Target: carboxypeptidase regulatory-like domain-containing protein from Haloplanus, numbered sequentially as shown: MRRRRLLALLGSLSLAGCTGGPGDPITSLAVNKDDTAHTVAARVVRDEQVVIEGTVTVDAEGVAELGTTPWRAGRYRVTARVDGEPALDETVRAEEWFNQLDVVVDADGSVELNRARAA

Starting binder, a nanobody, also numbered sequentially: EVQLLESGGGLVQPGGSLRLSCAASGRNLSNYDMAWFRQAPGKERELVSEIKSDGSTDYADSVKGRFTISRDNSKNTLYLQMNSLKPEDTAVYYCNADKRLGIVPINYWGQGTLVTVSS

This is the structural model for those sequences.
């Protein structure tokens, strides 16, 4: 069935801010599943306005914050370069709240966008 | 490439003992939570025991007191000592490794090793 039980993920009541709601900001992380470090430069544009822009070096199997922005419904275009090379250009339309918009470097070197609600 | 390879399964009489090993390769998994799952014929896979990266352990009620999970991070290896085995312990046993990078999981499974407890 379920493999792991995490105290921080058990219930909404025990974790301030982890239950999340429309007032919480969106966080963008660079997530590196690869076994080497990567430099991730990313830009998030909402309805033609840059709302997150950052460059981080992320160690192997690591994570680093790219930025945050207040939640707002709209069109989000996420572009990213990894080690100087274009790697991501995706647009999502968001009408329902979310609080995570991550650039994920997979173990095979491919790059994808993760949009989610984090507890 | 991360691989998990289980060994130590086999046929044993009720009341006997077995020790399962899971050798990991491709990455050092010392900062992963690791676990043993099992799946009996016709049943869903269930958690048997977990050892977190901080060393804390947990056991299913059906095995508590009979099974002991451990790990040797210097050998990148997970163990399950199974004592006082019962026919109900008959299953394929799977090794699992799990780590979270923010909300993004990294998860690996082994191919399994068969344990048969029978007269």
């Amino acid at each position: 069935m379920r493999r792991r039980r995490l105290l921080a993920l058990l219930g909404s009541l025990s974790l301030a801010g982890c239950t999340g709601g429309p007032g919480d900001p969106i966080t963008s992380l660079a997530v590196n599943k690869d076994d080497t470090a990567h430099t991730v430069a990313a830009r998030v544009v909402r309805d033609e306005q840059v709302v997150i822009e950052g460059t981080v070096t992320v160690d192997a199997e690591g994570v680093a914050e790219l930025g945050t922005t207040p939640w707002r419904a709209g069109r989000y275009r996420v572009t990213a370069r990894v080690d100087g090379e274009p790697a991501l250009d995706e647009t999502v339309r968001a009408e329902e709240w979310f609080n995570q918009l991550d650039v994920v470097v997979d173990a095979d070197g491919s790059v994808e966008l993760n949009r989610a609600r984090a507890a | 490439e991360v691989q998990l390879l289980e060994s130590g399964g086999g046929l044993v009489q009720p009341g006997g003992s077995l020790r399962l090993s899971c050798a990991a390769s491709g990455r050092n998994l010392s900062n992963y939570d690791m676990a043993w799952f099992r799946q009996a014929p016709g049943k869903e896979r269930e958690l048997v025991s977990e050892i977190k990266s901080d060393g804390s352990t947990d056991y299913a009620d059906s095995v508590k007191g009979r099974f002991t999970i451990s790990r040797d991070n210097s050998k990148n290896t997970l163990y399950l000592q199974m004592n006082s085995l019962k026919p109900e312990d008959t299953a394929v046993y799977y090794c699992n490794a799990d780590k979270r990078l923010g909300i993004v999981p990294i998860n690996y499974w082994g191919q399994g090793t068969l344990v048969t407890v029978s007269s």

The structures and binding effects described here are all computed estimates, and only experiments could confirm them.

## I103K

This swap, in the nanobody's third binding loop (CDR3), underperformed the baseline in silico; the baseline is always the best design so far, here the starting nanobody. It traded a greasy isoleucine for a long, positively charged lysine. Neither version was placed reliably on the target, so no contacts explain the drop. The baseline kept Ile103.

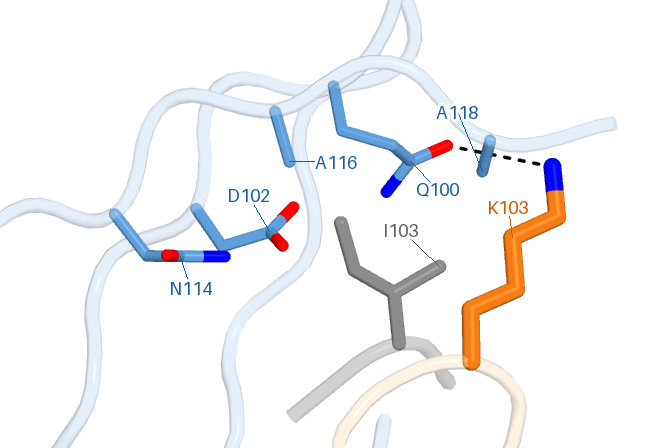
Close-up of I103K, with the old side chain gray, the new one orange, and the target's Gln100, Asp102, Asn114, Ala116 and Ala118 blue. These views use one predicted model apiece and draw its polar contacts as dashes; only those that persist from model to model count as bonds in the text.

## D98N/L101S

The predicted effect of this pair was negative. Both positions are in CDR3: D98N removed a negative charge, and L101S replaced a large nonpolar side chain with a small polar one. With no dependable placement before or after, neither swap can be singled out. Both were dropped.

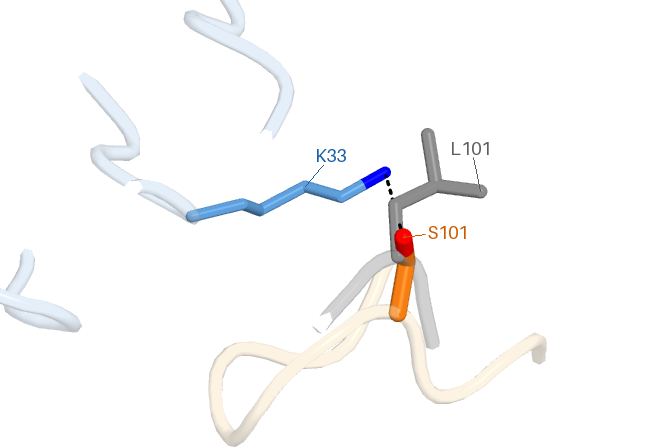
Close-up of L101S beside the target's Lys33, with the old binder laid onto the new pose.

## L101A

On its own, this CDR3 swap was predicted to be harmful. Alanine stays nonpolar but is much smaller than leucine, so lost greasy surface is a possible reason. That is only an inference, since the model settled on no clear binding position for either version. Leu101 stayed in the baseline.

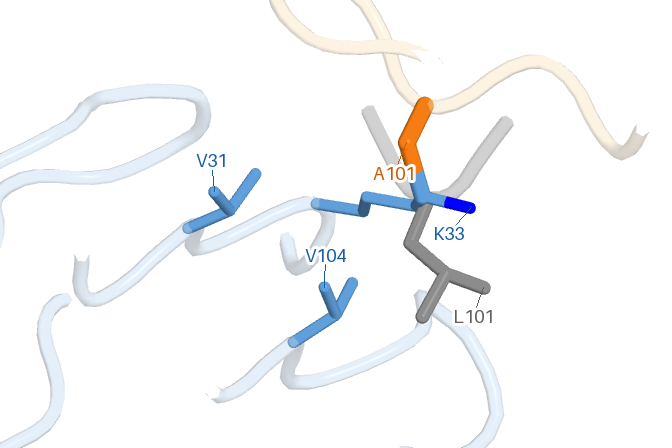
Close-up of L101A with the target's Val31, Lys33 and Val104, the old binder laid onto the new pose.

## L101V

This gentler change at the same position also underperformed in silico. Valine is nonpolar like leucine but one carbon shorter. Reduced greasy surface could again be the cause, though without a trustworthy interface on either side that remains a guess. The baseline was unchanged.

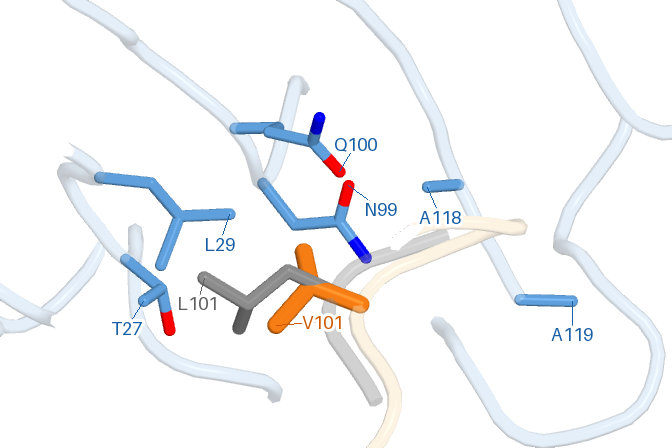
Close-up of L101V with the target's Thr27, Leu29, Asn99, Gln100, Ala118 and Ala119, the old binder laid onto the new pose.

## N107L

Near the end of CDR3, this swap had a negative predicted effect. It replaced a polar asparagine with a nonpolar leucine. The extra greasiness brought no reliable docking, and no contacts are available to say why the design fell behind. Asn107 was retained.

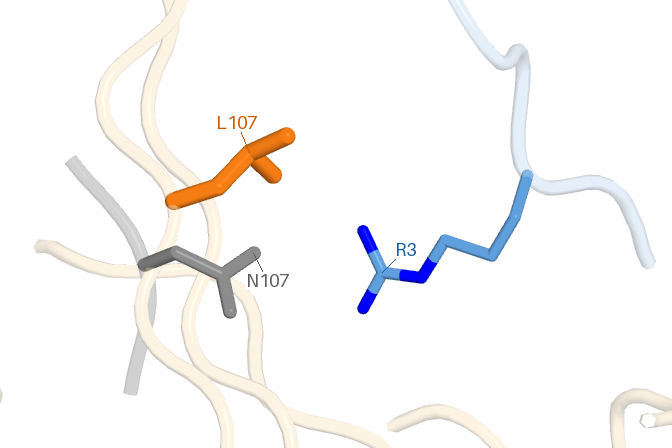
Close-up of N107L with the target's Arg3.

## N96S/D98F

Together, these CDR3 swaps were predicted to be harmful. N96S kept a polar side chain but shortened it, while D98F exchanged a negative charge for a bulky aromatic ring. The binding position was uncertain throughout, so the loss cannot be divided between them. Neither was carried forward.

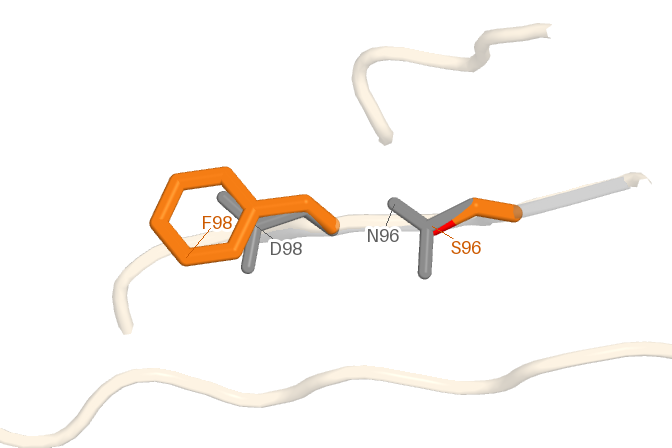
Close-up of N96S/D98F, with the old binder laid onto the new pose and no target residue near enough to be drawn.

## M34D/N96G

This pair underperformed the baseline in silico. M34D put a negative charge in place of a nonpolar side chain in the first binding loop (CDR1), and N96G stripped the side chain from a CDR3 position. Either could have disturbed the nanobody itself, but the predictions gave no usable contacts to test that idea. The baseline stood.

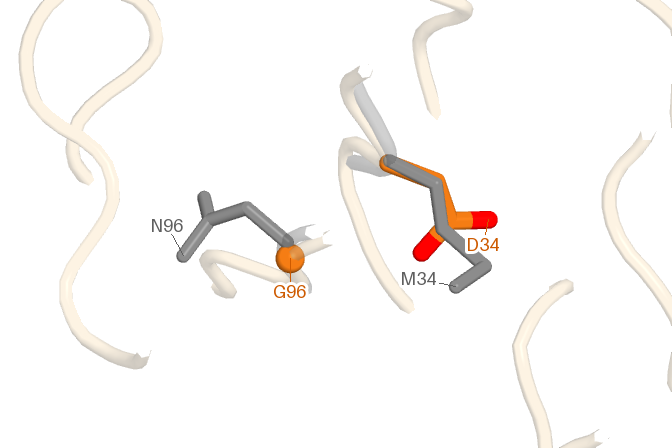
Close-up of M34D/N96G, with the old binder laid onto the new pose and no target residue near enough to be drawn.

## K99Y/L101M

The predicted effect was negative here too. In CDR3, K99Y gave up a positive charge for an aromatic ring, while L101M kept a sizeable nonpolar side chain. Since Met101 is not small, size alone may not account for results at position 101, but the accompanying swap clouds the comparison. No settled interface was available for either version, and both edits were discarded.

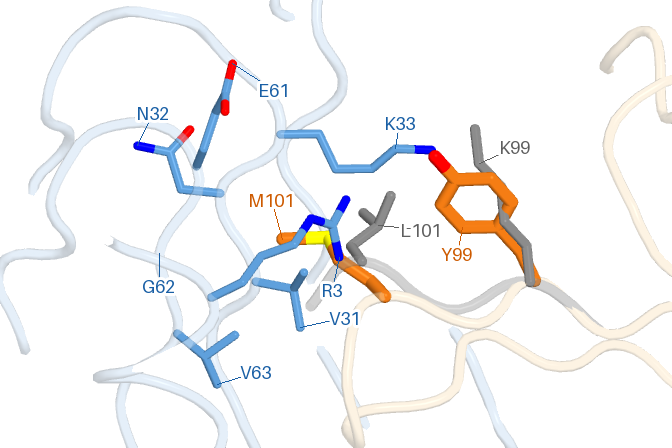
Close-up of K99Y/L101M with the target's Arg3, Val31, Asn32, Lys33, Glu61, Gly62 and Val63, the old binder laid onto the new pose.

## N96R/D98N

This CDR3 pair was predicted to be harmful. N96R added a positive charge and D98N removed a negative one, making the loop more positive overall. The target's side of the interface was still unresolved, so whether that charge shift mattered is unknown. The starting residues stayed.

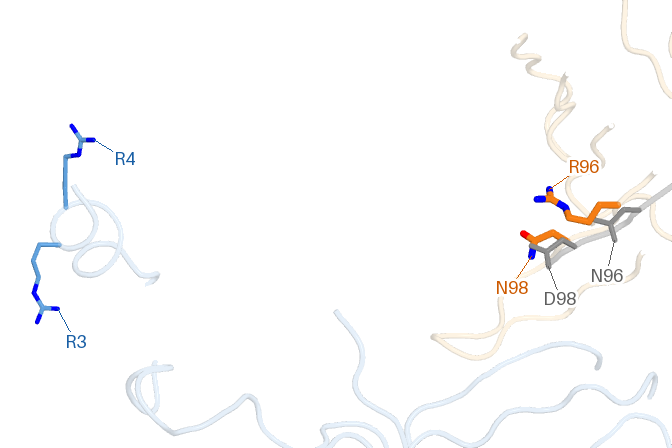
Close-up of N96R/D98N with the target's Arg3 and Arg4.

## P105N

This CDR3 swap outperformed the baseline in silico and became part of it. Proline had no dependable contact to report; asparagine made a slight one with the target's Lys33. That touch is too small to explain the gain by itself. Replacing proline's rigid ring may have let the loop adopt a better shape, but this is an inference.

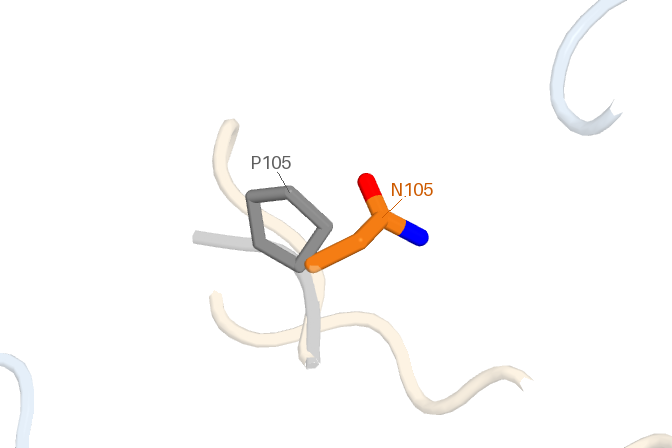
Close-up of P105N, with the old binder laid onto the new pose and no target residue near enough to be drawn.

## R100G

Measured against the baseline with Asn105, this CDR3 swap had a strongly negative predicted effect. It removed a long, positively charged side chain and left glycine, which has none. Yet Arg100 had held no lasting contact with the target, and the variant lost a reliable placement altogether. The contacts therefore do not explain the size of the fall. Arg100 was kept.

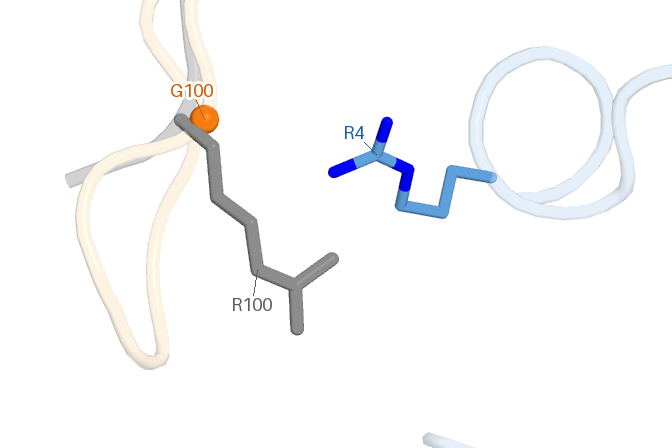
Close-up of R100G with the target's Arg4, the variant laid onto the earlier design's pose.

## D98I

This design fell far below the baseline in silico. Asp98, in CDR3, had rested against the target's Arg5; with isoleucine there, no reliable interface was predicted. A plausible reason is charge: aspartate is negative and arginine positive, whereas isoleucine offers no charge. Asp98 remained.

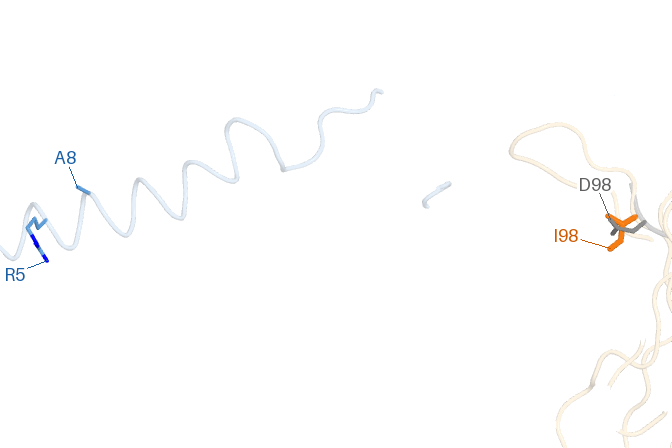
Close-up of D98I with the target's Arg5 and Ala8.

## Y108F

This swap at the end of CDR3 had a positive predicted effect and joined Asn105 in the baseline. Tyr108 had no persistent target contact, while Phe108 lay against the target's Ala107. Phenylalanine keeps the aromatic ring but lacks tyrosine's hydroxyl, which may suit a small nonpolar neighbor.

The binder also shifted, at some cost. Arg27 no longer packed on the target's Glu61, Lys99 lost a hydrogen bond to Glu61's backbone, and Val104 moved off Val31. The gain therefore cannot be assigned to the new ring contact alone.

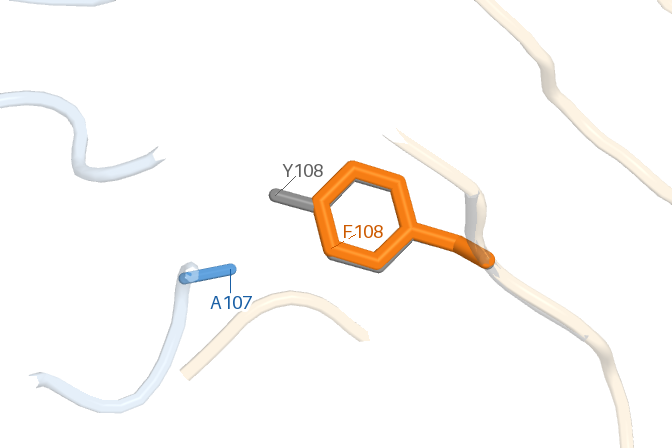
Close-up of Y108F with the target's Ala107, the old binder laid onto the new pose.

## L101Q/N105I

These two CDR3 swaps were predicted to be very harmful together. In the baseline, Leu101 covered the target's Val31, Lys33, Glu61, Gly62 and Val63, and Asn105 made a hydrogen bond to Lys33 through its own backbone. Neither set of contacts could be placed with confidence in the variant. Polar glutamine may fit poorly against the valines, but the pairing hides each swap's share. The baseline kept Leu101 and Asn105.

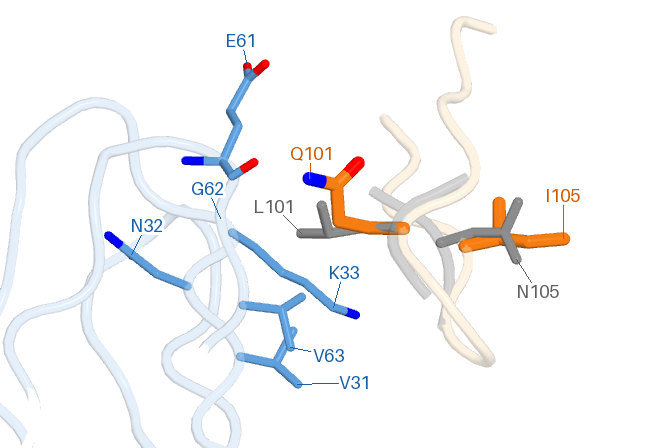
Close-up of L101Q/N105I with the target's Val31, Asn32, Lys33, Glu61, Gly62 and Val63, the variant laid onto the earlier design's pose.

## I103H/V104L

This CDR3 pair outperformed the baseline in silico, and both swaps were carried forward. His103 kept Ile103's contacts with the target's Gln100 and Ala118 and added a hydrogen bond to Asp102. Position 104 moved from Lys33 to Val31 and Asn114 as the pose shifted. A polar ring near an acidic residue, plus a larger nonpolar side chain near a valine, offers a reasonable explanation, although the two effects were never separated.

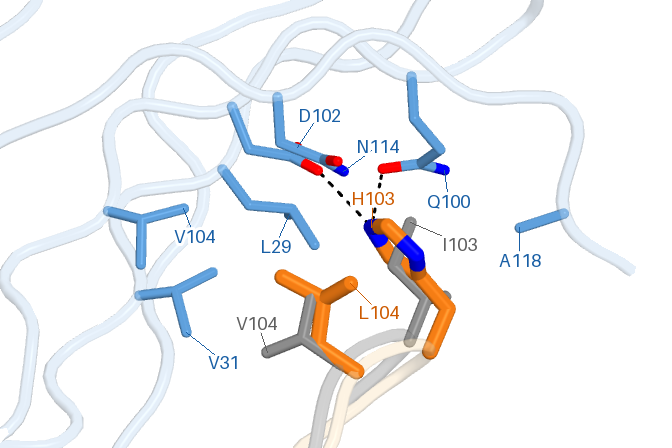
Close-up of I103H/V104L with the target's Leu29, Val31, Gln100, Asp102, Val104, Asn114 and Ala118, the old binder laid onto the new pose.

## D33E/I106S

The predicted effect of this pair was strongly negative. In CDR1, Asp33 had no stable partner, and Glu33 gained a salt bridge with the target's Arg4. In CDR3, Ile106 had packed against Lys33 and Glu61, but Ser106 only grazed Lys33.

The pose moved as well: Arg27 exchanged its contact with Asp35 for one with Glu61, and Leu101 came away from Gly62 and Val63. Serine's small polar side chain may have covered too little surface, and the new salt bridge did not make up the difference. Neither swap was kept.

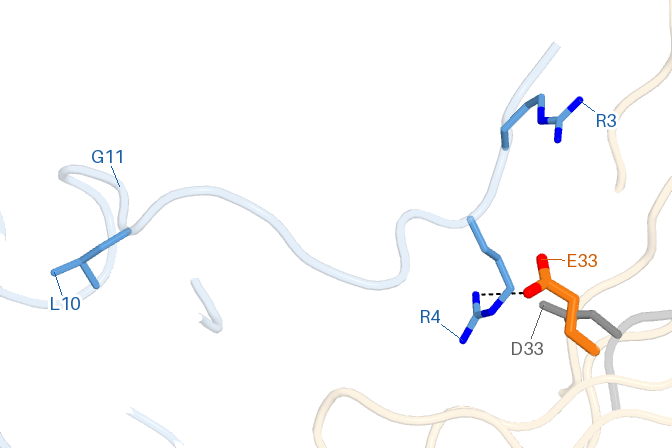
Close-up of D33E/I106S with the target's Arg3, Arg4, Leu10 and Gly11.

## K52N

This swap in the second binding loop (CDR2) was predicted to be harmless, with an effect close to neutral. Lys52 had no lasting target contact, and Asn52 gained only a marginal one with Met1, despite a shift in pose. Losing a positive charge here seems to matter little, probably because the position does little at the interface. With no clear advantage, it was not adopted.

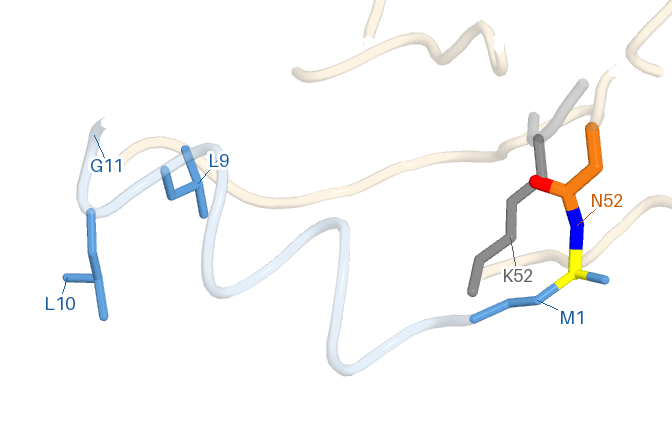
Close-up of K52N with the target's Met1, Leu9, Leu10 and Gly11.

## L101I/G102A

This CDR3 pair was predicted to be helpful and entered the baseline. Ile101 kept the contacts with the target's Val31, Glu61, Gly62 and Val63 but gave up Lys33. Ala102 packed on Val63, where Gly102 had made only a faint contact. Alanine's added methyl group may supply useful nonpolar surface beside that valine, though the pose shifted and the swaps were not tested apart.

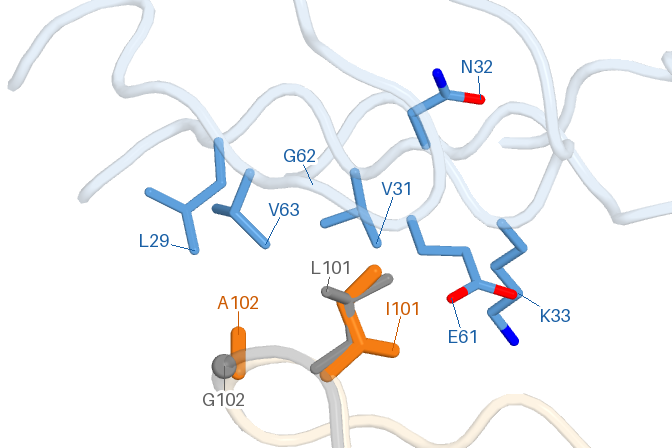
Close-up of L101I/G102A with the target's Leu29, Val31, Asn32, Lys33, Glu61, Gly62 and Val63.

## The best design and what this target wants

The best design combines P105N, Y108F, I103H, V104L, L101I and G102A, and is predicted to be far better than the start: EVQLLESGGGLVQPGGSLRLSCAASGRNLSNYDMAWFRQAPGKERELVSEIKSDGSTDYADSVKGRFTISRDNSKNTLYLQMNSLKPEDTAVYYCNADKRIAHLNINFWGQGTLVTVSS

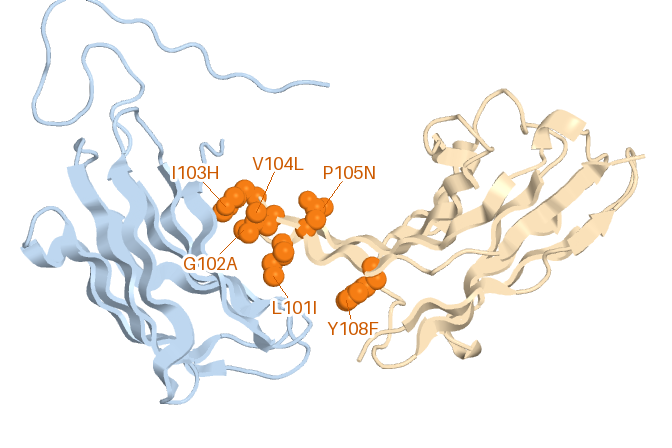
The whole final complex, with the target pale blue, the binder pale orange, and the side chains that differ from the start shown as orange spheres.

The predictions favor a CDR3 that lays a nonpolar surface across the target's Val31, Gly62 and Val63, framed by polar and charged contacts. Position 101 carries much of this. Isoleucine did well there alongside G102A; alanine and valine did poorly alone, as did serine, methionine and glutamine in pairs. The alanine and valine trials came before the interface was resolved, so they do not rule those residues out in the final setting.

Nearby, the predictions favor a small nonpolar residue at 102, leucine at 104 and isoleucine at 106, with phenylalanine at 108 against Ala107. Of these, only Y108F was tested alone. At 103, histidine reaches Asp102 and Asn114 while still packing on Gln100 and Ala118; lysine did worse, but in the unresolved starting design. At 105, asparagine is favored over proline, and its backbone hydrogen bond to Lys33 is worth preserving.

The target's Glu61 calls for positive or hydrogen-bonding partners. In the final model, Arg27 and Lys99 form salt bridges with it and Tyr32 a hydrogen bond, while Arg27 also reaches Asp35 and Lys33's backbone. Arg27 and Tyr32 were never varied, so their importance is inferred from contacts alone.

The predictions advise against removing the negative charge at 98 or the arginine at 100, even though the contacts do not explain the latter. They also caution against polar replacements at 101 and 106, with some doubt because those swaps came in pairs. Position 52 appears tolerant, making it a poor place to look for large gains.